The target is an NADP-dependent oxidoreductase domain-containing protein from Agaricomycetes incertae sedis, possibly just one domain of it: MPSRVPLLFGTATIGGAGHTAVRVSDTSSAQRLLDSYLNLGYKELDAARIYGDGTTEEALGKVSLRGGTVDTKILPMQPGDHSPAKLRATLDVSLKALHPHKIRILYLHAPDRSVPYIDTVRAINEFHKEGKFEEFGLSNYPAWDVVDIIHLCKENGFVQPTVYQG

The starting binder is a nanobody, numbered sequentially along its chain: QVQLQESGGGLVQAGGSLRLSCAVSGSLSSLDDIGWYRQAPGKQREFVASIMSDGRTAYRDSVKGRFTISRDNAKNTVYLQMNSLKPEDTAVYYCNAFSLFVGGRNRLKDYWGQGTQVTVSS

Predicted starting complex, target first:
């Protein structure tokens, strides 16, 4: 058993006061909470576009990550949200909210089966080529969908998912 | 650490058969998917067939009905039976596998063999 498994700091409780799941809303309190994790040498913050009704990413943009990294996720709120145009729009909102921090892992948060997976992963590959994130991840996908997506990416030379969170 | 070793490639006349093997060092049961890709010179690598840990299989349309993938867990080996071979099946065939872990966050680990040449003469 490794003496240290890479730890994630879940950020869903950081955000704007009164928003979903938020317990820490002022910037200095958020910084102190994060520092207790980051100053131990851990690096990975786990976020999502939808956390804190969007306010989590904004709150993270206001703090220092002390050399840490942020991962984020795009949830399909309605059918079609994983289309190329909508993915781009949502990702650009996340990038603006997280500024000046970059996205390390971009997750598709859950499947949108109304959009052919090939269209979704082609768009993800374009965002990767544009430097908008470092690694591609999948969350809340059943195993057969993960297999399908990996084979689509391999066959087309697209960036493959390297992380799964379920 | 998983390593994949292909064997069974060679030269065969059109209409003939070959059986490719992919021997897995480590546990085959730790892999969620294992299968075959192929690449002809100057062409993109293409999916051929795969078999999941639950027995579910997938095939490229052009090989469906001619190729059969199977696994032998006792021998830690996956087979690709290739029947009714055509010149367009000529390629280097690569064993490929990956694993996922259920629950929490996991790195998806992708494994490739060195490849075995299949040449189908007319």

The site has two parts. A target helix bearing Trp144, Val147, Ile150, His151, Lys154 and Glu155 meets the binder's framework and CDR loops. Nearby, target residues Pro161 to Gly166 run alongside CDR3 and share backbone hydrogen bonds with it. All structures and binding outcomes here are predictions, with no measurements behind them. Each variant is compared with the working design, the best so far.

Swapping Gly103 to Thr and Asn106 to Asp, both in CDR3, is strongly disfavored by the calculation. Gly103 has no steady contact, while Asn106 pairs its backbone with target Tyr164. The variant cannot be placed reliably. Lost flexibility or added charge might unsettle the loop.

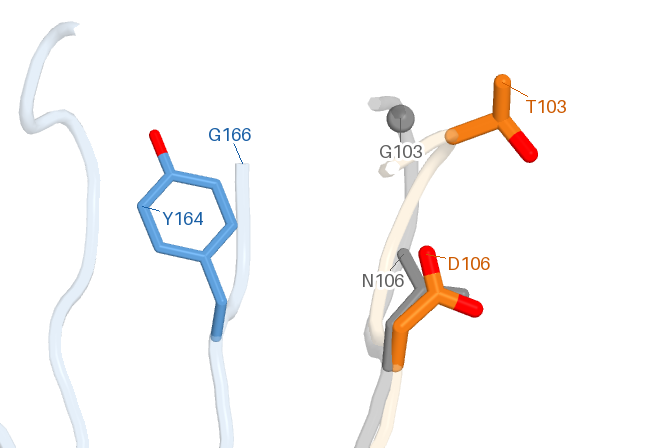
Gly103 to Thr and Asn106 to Asp near target Tyr164 and Gly166, with old side chains gray, new ones orange and target residues blue. These views use one predicted model apiece and draw its polar contacts as dashes; the text follows the consensus of the predictions, so the two can differ.

With Arg105 to Ala and Asn106 to Val, the variant comes out far behind in the prediction. CDR3's Arg105 forms salt bridges with target Glu44 and Asp71 and rests against Leu8, Val163 and Gln165. Alanine is too short and uncharged to do likewise, but the pose is uncertain and either swap could be responsible.

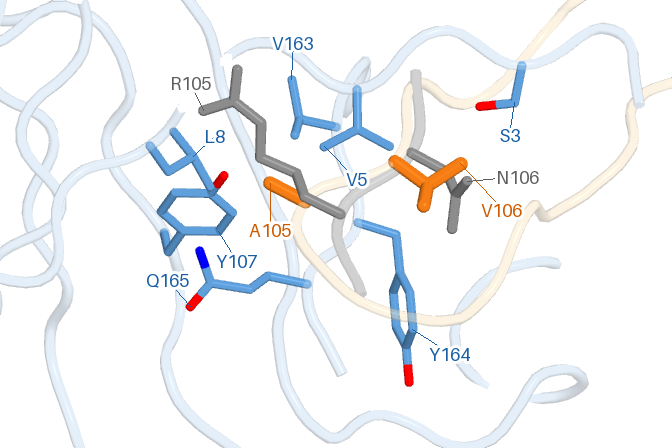
Arg105 to Ala and Asn106 to Val near target Leu8, Val163, Tyr164 and Gln165.

Asn106 to Val alone underperforms in silico, and no dependable pose emerges. Valine could in principle keep the backbone bond to target Tyr164, so that contact does not explain the loss. Asparagine may suit the loop's shape better.

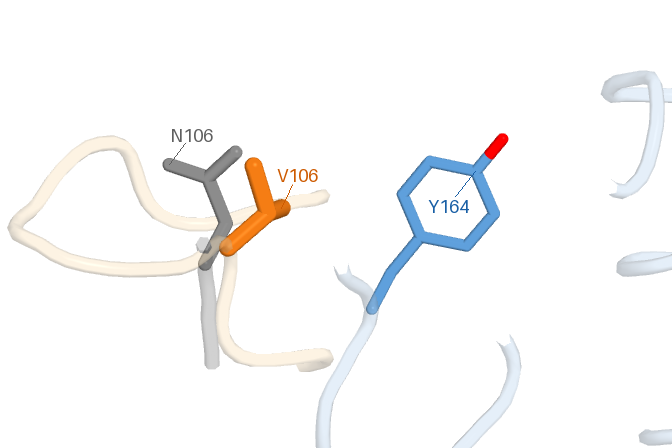
Asn106 to Val beside target Tyr164.

Changing Gly104 to Ala and Asp110 to Tyr in CDR3 is computed to be highly unfavorable. Gly104 bonds through its backbone to target Gly166, and Asp110 forms a salt bridge with target Lys154. Tyrosine cannot supply that charge, a plausible cost, though the swaps are not separated and the binding geometry is unresolved.

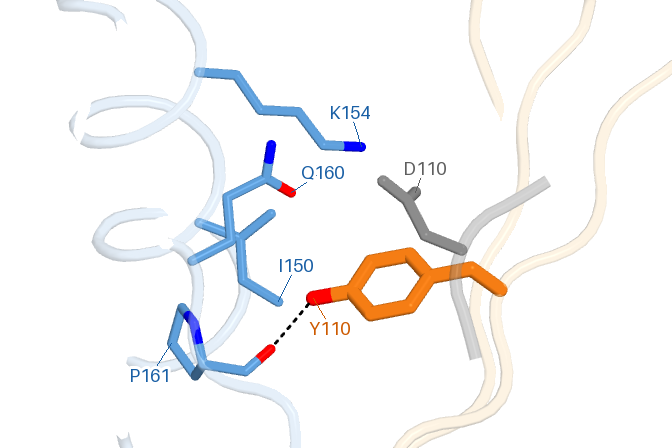
Asp110 to Tyr near target Ile150, Lys154, Gln160 and Pro161.

Arg105 to Ala by itself is expected to give a weaker binder. Its placement is doubtful, but losing the salt bridges to target Glu44 and Asp71 is a reasonable explanation in this design.

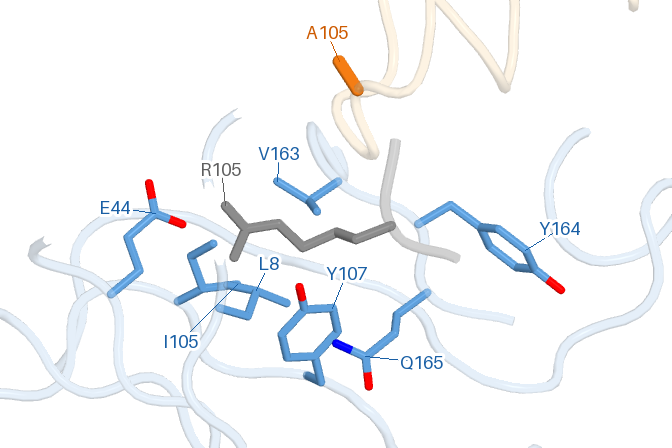
Arg105 to Ala, with the variant laid onto the earlier design's pose, near target Leu8, Glu44, Val163 and Gln165.

In CDR2, Met52 to Tyr is disfavored by the calculation. The flexible methionine fits against target Ala143, Trp144 and Val147. A rigid, wider ring may fit that patch poorly, although there is no trustworthy model of the complex to show it.

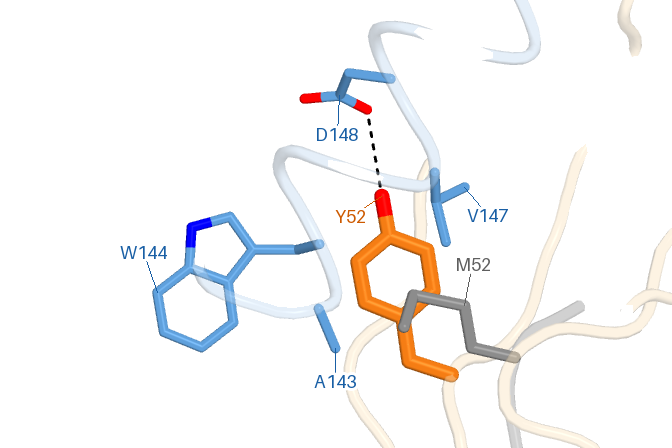
Met52 to Tyr near target Ala143, Trp144, Val147 and Asp148.

Combining Ser50 to Asn in CDR2 with Arg107 to Leu in CDR3 underperforms badly in silico. Ser50 only grazes target His151. Arg107 lies on target Val163 and forms a salt bridge with Glu135, despite the like charge of target Arg104 nearby. Leucine forfeits that bridge, while asparagine might crowd the histidine. With no settled pose, both explanations remain open.

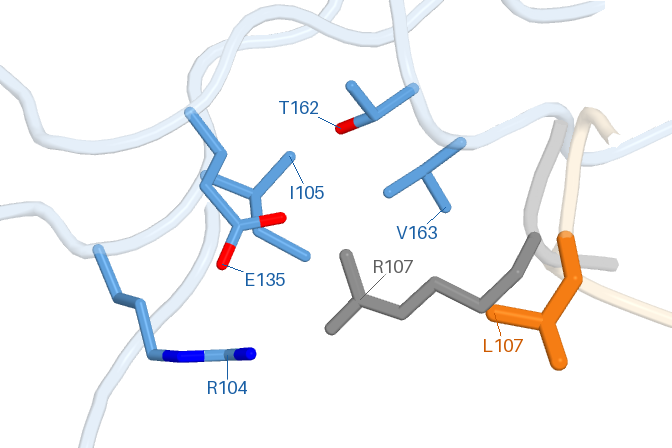
Arg107 to Leu near target Arg104, Glu135 and Val163.

Gly104 to Tyr is computed to be about neutral. The backbone bond to target Gly166 gives way to packing on Leu8, and binder Arg105 gains a hydrogen bond to target Tyr107. Meanwhile, binder Leu100 loses target Ala143 and Val146, and binder Leu108 loses Val163. Gains and losses seem to cancel, and the starting sequence remains the working design.

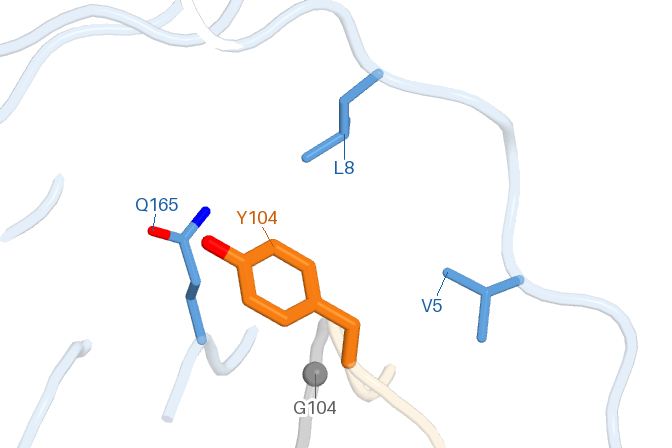
Gly104 to Tyr near target Val5, Leu8 and Gln165.

Phe98 to Ile, in CDR3, comes out far ahead in the prediction. Phenylalanine lies against target Val147 and Ile150, whereas isoleucine meets Ile150 and His151. Both are hydrophobic, so the gain probably reflects shape: a compact, branched side chain may nestle against the helix better than a flat ring. Ile98 enters the working design.

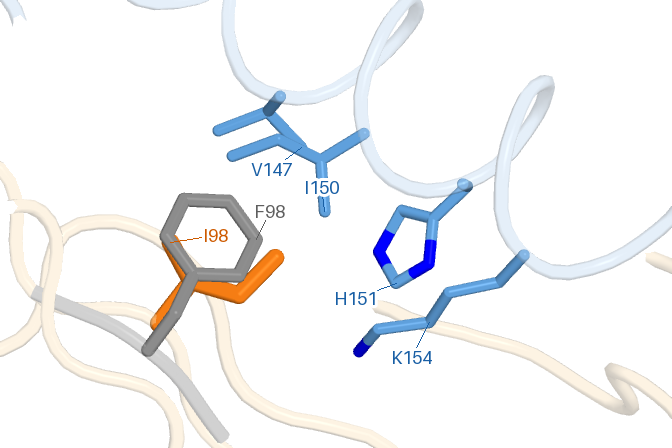
Phe98 to Ile near target Val147, Ile150, His151 and Lys154.

Met52 to Leu together with Asn106 to Val is expected to make a much weaker binder. The original residues engage the target's Trp144 patch and Tyr164 backbone, respectively, and the variant finds no convincing pose. Val106 has already been unfavorable alone, but leucine may add to the cost.

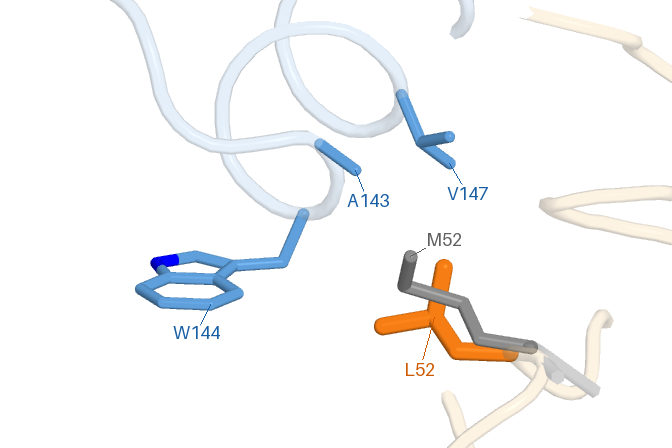
Met52 to Leu near target Ala143, Trp144 and Val147.

The variant with Arg56 to Val and Arg105 to Tyr comes out behind in the prediction. CDR2's Arg56 lies along target Trp144, a contact the shorter valine loses, and binder Met52 also slips off Val147. Arg105 has no steady contact now that the working design carries Ile98. Tyrosine there reaches target Val5 and Pro6, apparently without making up for the losses.

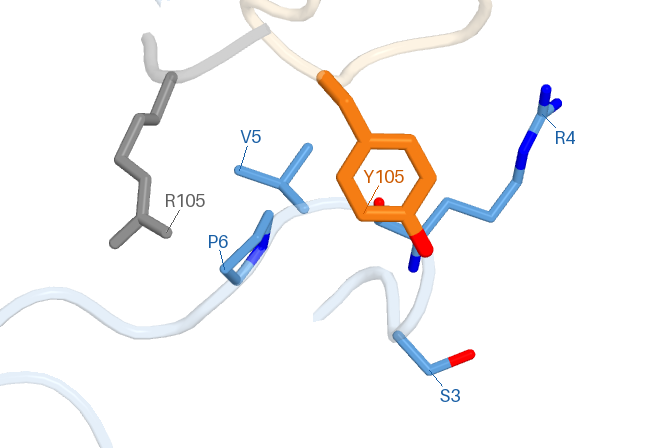
Arg105 to Tyr, with the old binder laid onto the new pose, near target Ser3, Arg4, Val5 and Pro6.

Asp33 to Ala in CDR1 is computed to be unfavorable. Alanine still touches target Val147 but cannot make aspartate's hydrogen bond to His151, and binder Ile98 loses its contact with that histidine too. The aspartate may help hold the ring where its neighbors can pack on it.

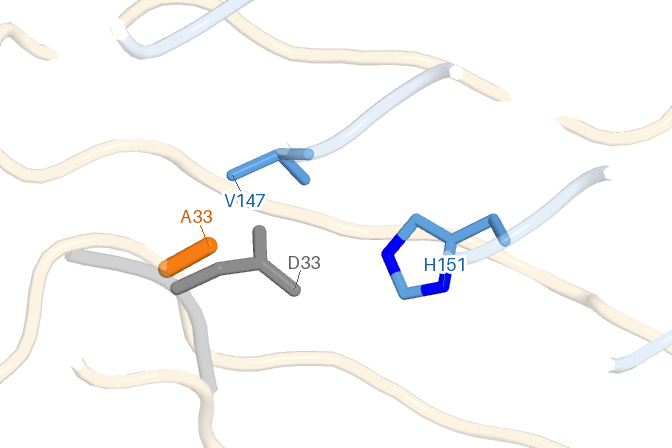
Asp33 to Ala beside target Val147 and His151.

Pairing Met52 to Leu with Arg105 to Ala underperforms in silico. Leucine keeps target Trp144 and Val147 but misses Ala143, while neither residue at binder position 105 holds a steady contact. Methionine's longer reach may matter, though an indirect effect of the alanine cannot be excluded.

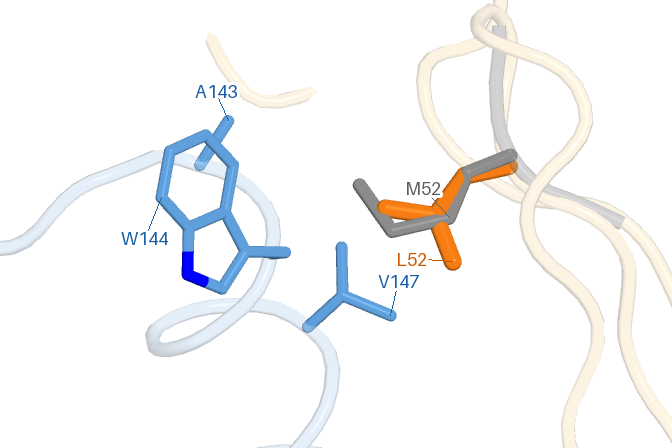
Met52 to Leu against target Ala143, Trp144 and Val147.

Arg105 to Ala with Leu108 to Ile is favored by the calculation. Position 105 again stays clear of the target. Ile108 keeps leucine's packing on target Pro161 through Tyr164 and its backbone bond to Thr162, and adds Ile150. Binder Leu100 also gains contact with Tyr164. Isoleucine suits extended backbones and may tie the strand and helix contacts together, but it is not tested alone. Both swaps join the working design.

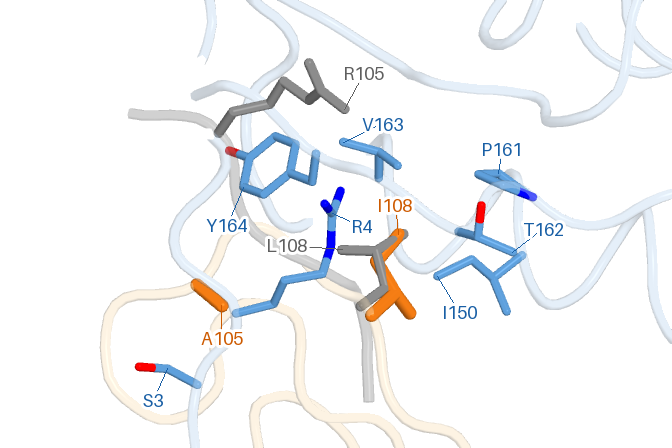
Leu108 to Ile and Arg105 to Ala near target Ile150 and Pro161 through Tyr164.

Ser50 to Leu plus Tyr111 to Phe is strongly disfavored by the calculation. Leucine presses on target His151, which serine only brushes, and the binder's framework Phe47 loses its contact there. Neither ring at CDR3 position 111 steadily touches the target. Crowding around the histidine is a plausible cause, though the missing hydroxyl could matter within the binder.

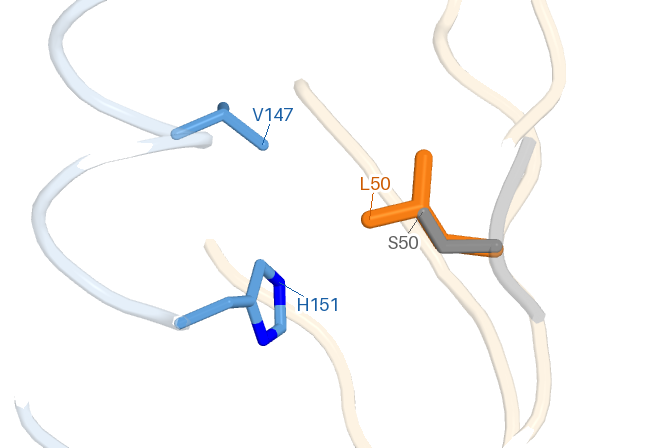
Ser50 to Leu near target Val147 and His151.

The best design carries Phe98 to Ile, Arg105 to Ala and Leu108 to Ile. It has a confidently modelled interface and far outperforms the start in silico: QVQLQESGGGLVQAGGSLRLSCAVSGSLSSLDDIGWYRQAPGKQREFVASIMSDGRTAYRDSVKGRFTISRDNAKNTVYLQMNSLKPEDTAVYYCNAISLFVGGANRIKDYWGQGTQVTVSS

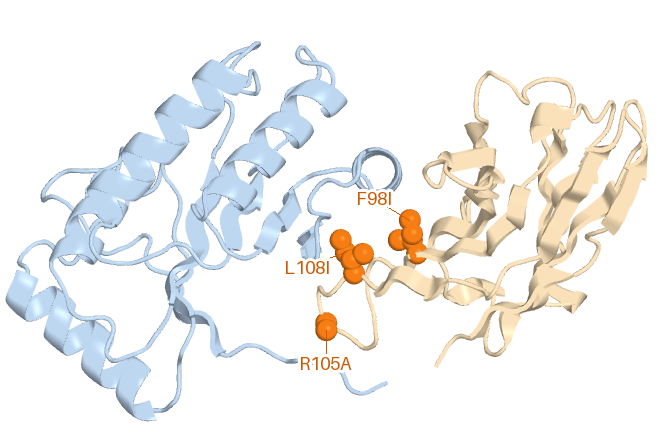
The whole final complex, with the target pale blue, the binder pale orange and side chains that differ from the start as orange spheres.

For this target, the predictions favor branched hydrophobic side chains against Ile150: binder Ile98, the clearest gain, and more tentatively Ile108. They favor flexible Met52 and long Arg56 over the target's Trp144 patch, and a hydrogen-bonding Asp33 at His151, which also contacts binder Tyr37 and Phe47. Along the target strand, they support keeping Asn106 and the backbone pairing from positions 106 and 108.

The best model also retains complementary charges, with binder Asp110, Arg60 and Arg107 facing target Lys154, Glu155 and Glu135, respectively, though none is tested alone. Position 105 depends on context: arginine is favored in the starting design but appears dispensable alongside Ile98 and Ile108. The calculations argue against Tyr52, Val106 and Ala33 and, less certainly because these come in paired swaps, against leucine at 52, a larger residue at 50, or removing the charge at 107 or 110.